Designing a minibinder against a Haloferax halobacterial output domain

The chemical problem at this site is that it asks for several kinds of recognition at once. The target, a halobacterial output domain-containing protein from Haloferax, offers a hydrophobic patch among acidic side chains, a loop with exposed backbone, and the edge of a β-strand. A binder has to cover the patch while satisfying the polar groups around it.

Target sequence: MDDPLDNGAGSVVTTSVNRYEEVAVAVTSAIATATEHSPLDLPPLAEVGVDPEALDLLFGSSADPSRNLTFHYAGYLVSLFGDGTLTVDHVDE

Starting binder, 85 residues: SEEEEAEKAIEALILLLKSALRNGESSVTLSLAARVGGELLIFTVSFRPESVSESEVEAKIRLFDTLKEYARREREKKEKKKKKQ

Modelled complex:
Amino acid sequence: MDDPLDNGAGSVVTTSVNRYEEVAVAVTSAIATATEHSPLDLPPLAEVGVDPEALDLLFGSSADPSRNLTFHYAGYLVSLFGDGTLTVDHVDE
Amino acid sequence: SEEEEAEKAIEALILLLKSALRNGESSVTLSLAARVGGELLIFTVSFRPESVSESEVEAKIRLFDTLKEYARREREKKEKKKKKQ
Repeated sequence: MDDPLDNGAGSVVTTSVNRYEEVAVAVTSAIATATEHSPLDLPPLAEVGVDPEALDLLFGSSADPSRNLTFHYAGYLVSLFGDGTLTVDHVDE
Repeated sequence: SEEEEAEKAIEALILLLKSALRNGESSVTLSLAARVGGELLIFTVSFRPESVSESEVEAKIRLFDTLKEYARREREKKEKKKKKQ
């Protein structure tokens, strides 16, 4: 996407989960980047119904590229994909 | 093996459902495909805070426990066949 688009309404952060990084850490780091807040100010993922062990089971190793998980966290929409992609987007209201 | 991956994916589904039961404010959508015994199974599970019924979530957990056991048995069948080779 050459962007033009429009951009800022799209993904706030797009990154890849590092093979050596816990998935939950990747998510909280991406949110901290998107919000410009400390990761310490974020609620634990488990409090929004996202078990960190489930994240590692689904996305912590090679996974089916068609797999995806989306959830709301810290006021953003978070998406994880089987190819290791992690996106943070504004919630559509 | 594909069955081992299916077992992990279903276990993750179960963990998410249990977490949703405990927390009440979860809003999660998971979409995945798993292949068990040569059959493609597609799961799309969605739960939202305002529509989560404990009894419905518990019923889904029991269903997915059953599917996980099925995947485990199919994995064991393939492993036994492999040993005989």

At the start, the binder's first helix lies across target A54, L57 and L58 and reaches toward target A46 to G49, while its first strand pairs with target N68, T70 and H72. Every structure and outcome here is computed from a predicted complex, and none is measured. Each trial makes an edit to the parent, the best design so far.

The first trial changes the binder from A to G at position 12, and the predicted outcome is an improvement in binding. In the first helix, A12 packs against target A54, L57 and L58; glycine only grazes them. Meanwhile binder L16 picks up target V50, L58 and L69. Glycine usually costs helix stability, but losing the methyl group may let this helix settle better onto the patch. G12 is carried forward.

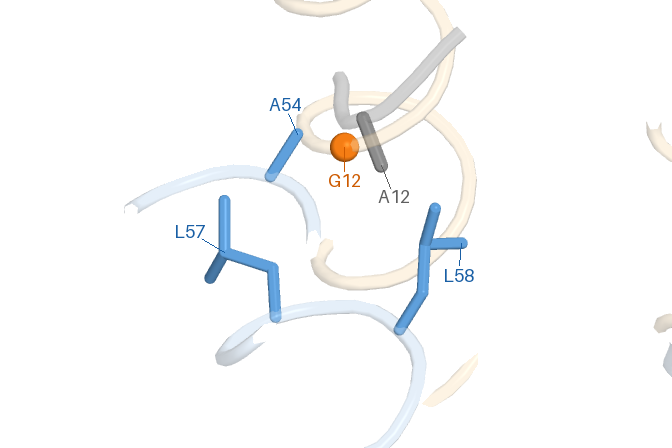
A to G at binder position 12 beside target A54, L57 and L58, with the old side chain gray, the new one orange and target residues blue. Dashes in these pictures mark polar contacts in a single prediction; the description keeps to bonds found in a majority of the models.

The outcome of S to R at position 31 is a large predicted loss of binding. This strand residue keeps its backbone hydrogen bond with target N68, and the arginine adds packing there. Binder V28 and A33 gain contacts, but L16 loses target L69. Perhaps the long cation sits poorly so near target R67, though the contacts do not account for so large a drop.

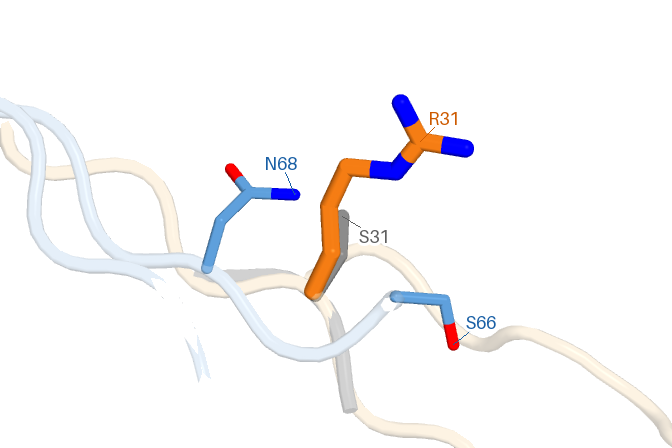
S to R at binder position 31, with target S66 and N68.

Carrying T to D at position 29, the binder is expected to attach more firmly. Either residue makes the same backbone hydrogen bond with target T70, so the side chain offers no obvious explanation. The differences lie in the helix: binder A20 gains a backbone hydrogen bond with target G49, while L15 lets go of target D51 and L16 of target L58. A small reseating toward the loop may be the benefit. D29 joins G12 in the parent.

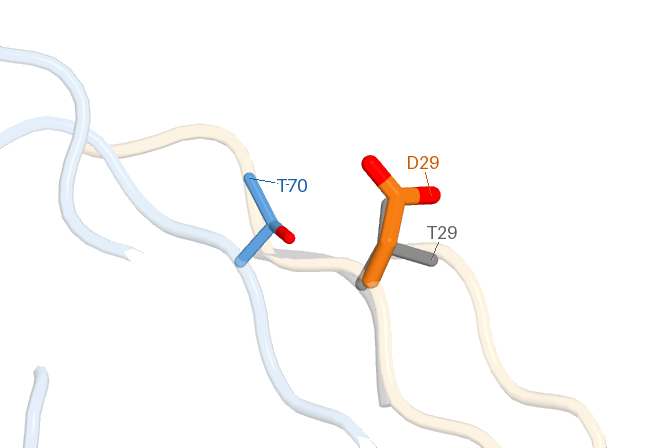
T to D at binder position 29, with target T70.

With K to I at position 8, the binder roughly matches the parent in predicted binding. Both helix side chains pack on target L57, and the hydrogen bond from binder S19 to the target G49 backbone drops out. Lysine's aliphatic stem presumably covers the leucine well enough already. K8 stays.

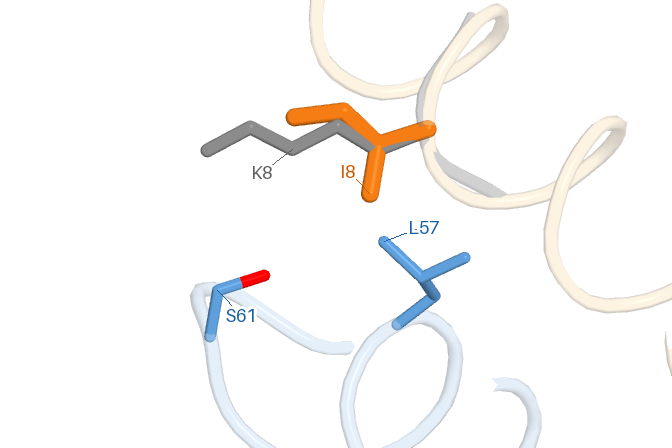
K to I at binder position 8, with target L57 and S61.

The variant with A to V at position 9 is predicted to bind far less avidly than the parent. Valine, like alanine, makes only glancing contact with target L58 and R67, yet the binder shifts on the target. New contacts appear, including a salt bridge from binder E5 to target R67, but S19 and A20 lose their hydrogen bonds to target G49, and L16 leaves target L69. I suspect the extra bulk pushes the helix out of its seat.

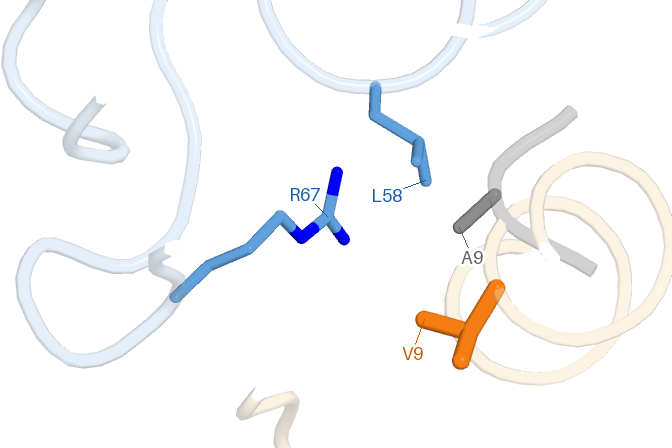
A to V at binder position 9, with target L58 and R67.

Under L to N at position 30, predicted binding is much worse. L30 reaches from the strand onto target L58 and L69, tying the strand pairing to the hydrophobic patch. With asparagine the complex cannot be modelled reliably, so there are no new contacts to read. The likely cost is replacing a nonpolar anchor with an amide that needs hydrogen-bond partners.

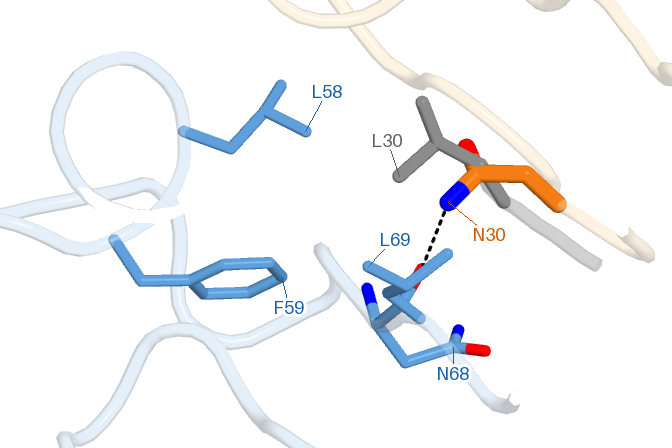
L to N at binder position 30, with target L58, F59, N68 and L69.

The next trial changes A to E at position 9, and the predicted outcome is a decline. Where alanine just brushes target R67, glutamate packs against it and forms a salt bridge, but binder L16 again loses target L69. The ion pair apparently does not repay the disturbance. As with valine, a larger side chain seems hard to accommodate, and the parent keeps A9.

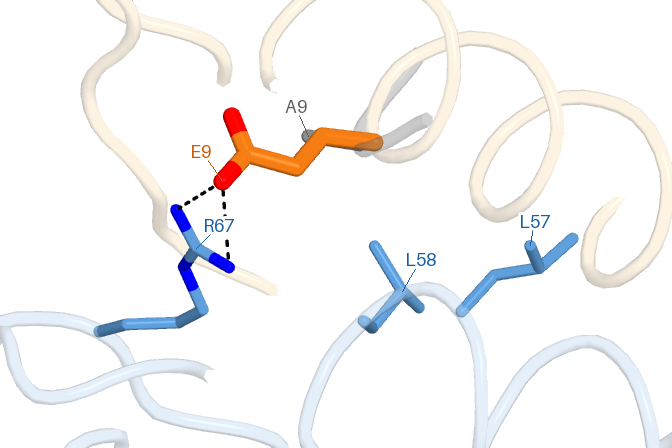
A to E at binder position 9, with target L57, L58 and R67.

The outcome of S to P at position 27 is a predicted gain in binding. In the parent, this loop serine only skims target T70, F71 and H72, whereas proline packs on H72. Binder S26 gives up a hydrogen bond to the H72 backbone, and S19 gains one to the target V50 backbone. The proline ring plausibly gives the histidine a surface to rest on while stiffening the approach to the strand. P27 is carried forward.

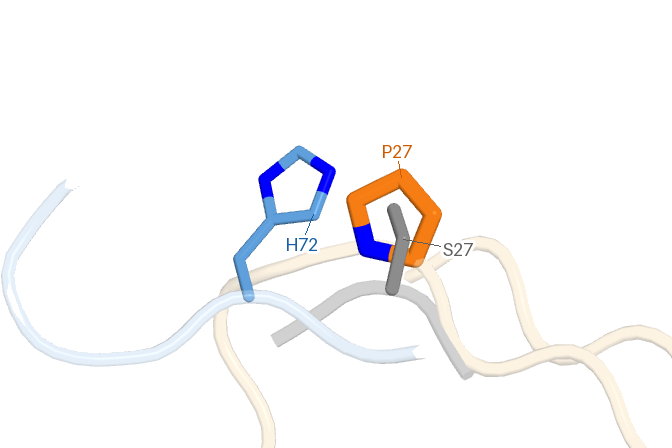
S to P at binder position 27, with target H72.

Carrying S to K at position 26, the binder is predicted to attach about as firmly as the parent. Both loop residues pack on target H72, and the backbone of binder P27 now makes a hydrogen bond to that histidine. The added length and charge find no new partner, which may be why so little changes. S26 remains.

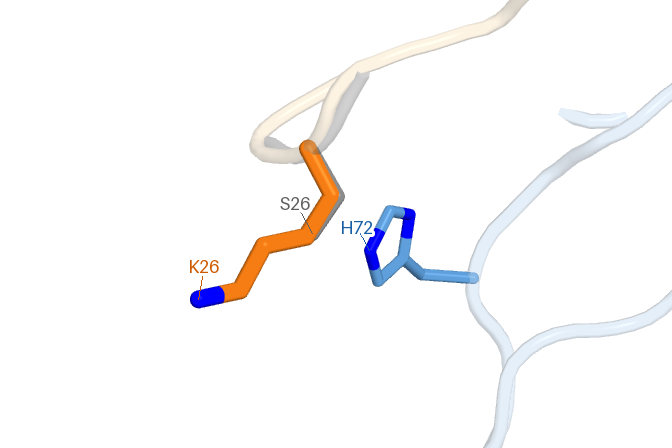
S to K at binder position 26, with target H72.

With L to M at position 16, the binder is predicted to perform on a par with the parent. Methionine keeps leucine's contacts from the helix to target V50 and L69 and adds A54, while binder S19 loses its hydrogen bonds to the target V50 and D51 backbone. These changes may offset each other, and either hydrophobic side chain seems to serve. L16 is retained.

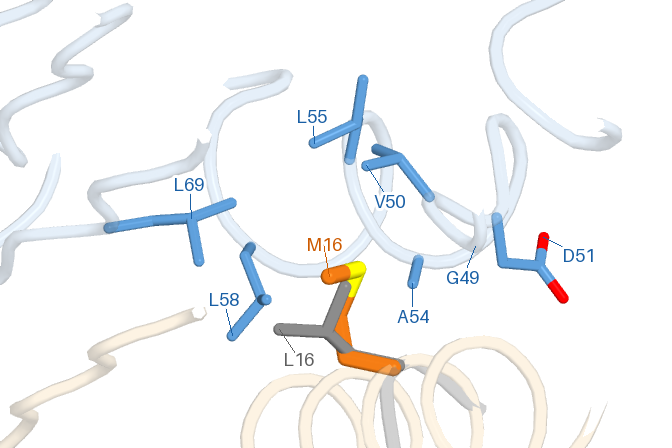
L to M at binder position 16, with target G49, V50, D51, A54, L55, L58 and L69.

The variant with A to K at position 20 is predicted to bind less avidly than the parent. Lysine packs on target G49 and hydrogen bonds to the V48 backbone, but alanine's backbone bond with G49 is gone. Binder V28 gains target L69 and F71, while L16 loses L69 and S19 loses target V50. The long side chain probably keeps this part of the helix from nestling against the loop.

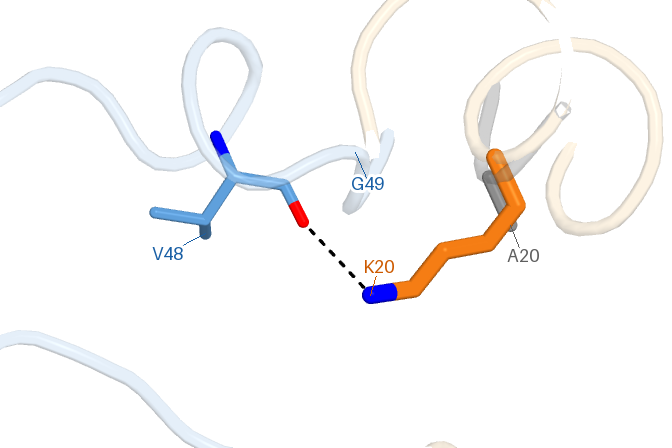
A to K at binder position 20, with target V48 and G49.

Under E to Q at position 25, predicted binding is essentially unaffected. The loop glutamate lies at the fringe, grazing target V48, and glutamine touches E47 and V48 just as lightly. Binder L16 adds a contact with target A54. Removing a negative charge near an acidic target might seem useful, but this residue is probably too peripheral for it to matter. E25 stays.

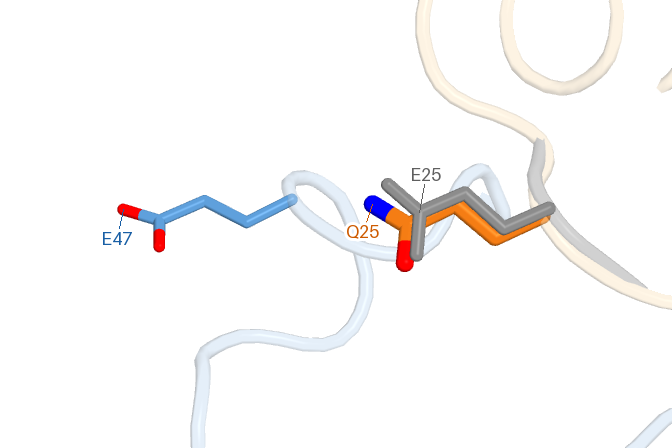
E to Q at binder position 25, with target E47.

Another trial changes L to I at position 15, and the prediction is no real change. Isoleucine keeps this helix position's packing on target E53 and A54 and extends it to D51. Binder L16 gains target A54, and S19 loses its bond to the target V50 backbone. This polar rim of the patch seems to accept either isomer, so L15 is kept.

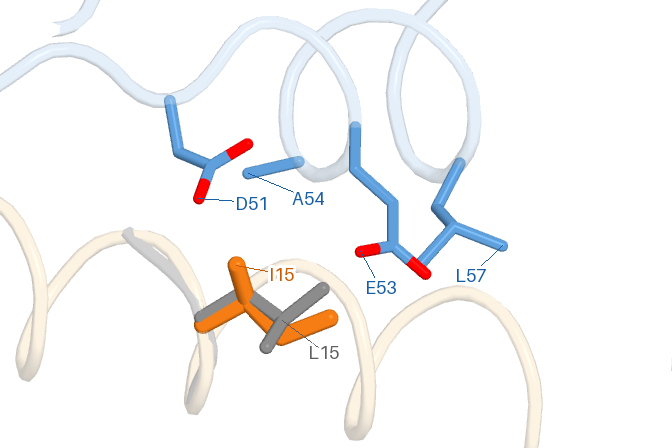
L to I at binder position 15, with target D51, E53, A54 and L57.

The outcome of G to K at position 12 is a severe predicted loss of binding. The parent's glycine sits just over target A54, L57 and L58, and with lysine no trustworthy arrangement of the complex emerges. Given that even alanine fares worse than glycine, the simplest reading is a lack of room, compounded by placing a charge against hydrophobic residues.

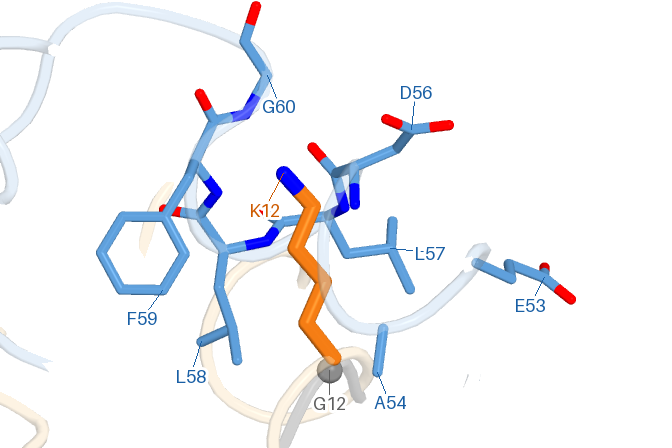
G to K at binder position 12, laid onto the earlier design's pose, with target E53, A54, D56, L57, L58, F59 and G60.

Carrying A to S at position 20, the binder is expected to attach with about equal firmness. Serine preserves the backbone hydrogen bond with target G49 and adds a side-chain bond to the same residue's backbone, while binder K8 loses target L57. Set beside lysine, this suggests that staying small matters more here than offering another hydrogen bond. A20 remains.

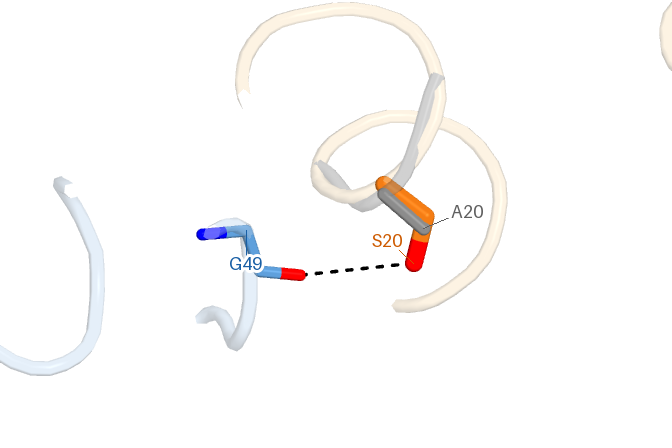
A to S at binder position 20, with target G49.

With A to L at position 9, the binder falls far short of the parent in predicted binding. Leucine still hardly meets target L58 and R67, and the binder moves, much as with valine. Binder E5 pairs with target R67, L16 reaches A54 and S31 bonds with T70, but S19 loses its hold on the target backbone from G49 to D51. Every larger residue tried here fares worse, which points to a limit on size.

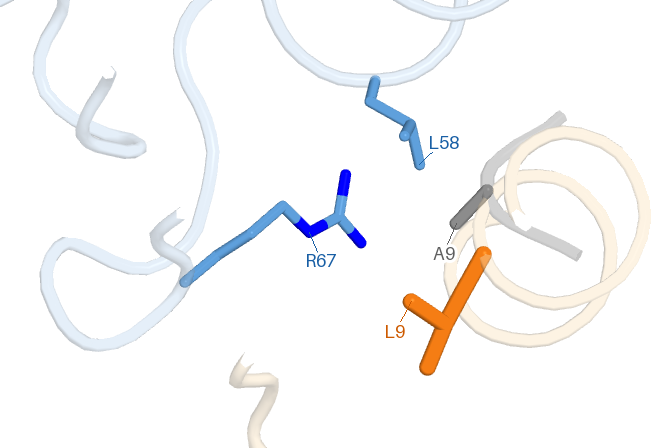
A to L at binder position 9, with target L58 and R67.

The best design overall carries A to G at position 12, T to D at position 29 and S to P at position 27. Its interface is modelled with confidence, and its predicted binding is far better than that of the start.

Final binder: SEEEEAEKAIEGLILLLKSALRNGESPVDLSLAARVGGELLIFTVSFRPESVSESEVEAKIRLFDTLKEYARREREKKEKKKKKQ

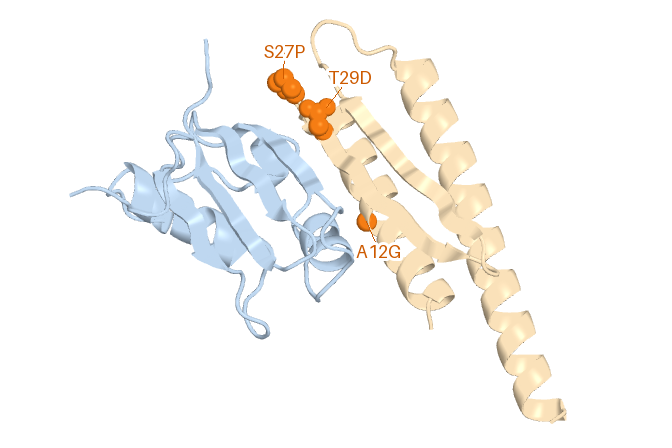
The whole final complex, with the target pale blue, the binder pale orange and the side chains that differ from the start as orange spheres.

For this target, the predictions favor a closely seated helix beside a paired strand. The hydrophobic centre wants leucine at binder position 30, against target L58 and L69, and leucine or methionine at 16, against target V50 and L69. The close fit favors small residues: alanine at 9, glycine at 12, and alanine or serine at 20. Binder S19, A20 and N23 hydrogen bond to the target backbone at A46 and G49 to D51. The strand pairs through binder D29 and S31 with target T70 and N68, flanked by P27 on target H72 and L32 on target R67. Binder positions 8, 15, 25 and 26 tolerate the substitutions tried, without gain.

The predictions argue against bulk at 9, lysine at 12 or 20, a polar amide at 30 and arginine at 31. An extra salt bridge or packing contact does not appear to be worth disturbing the way the helix sits on the target.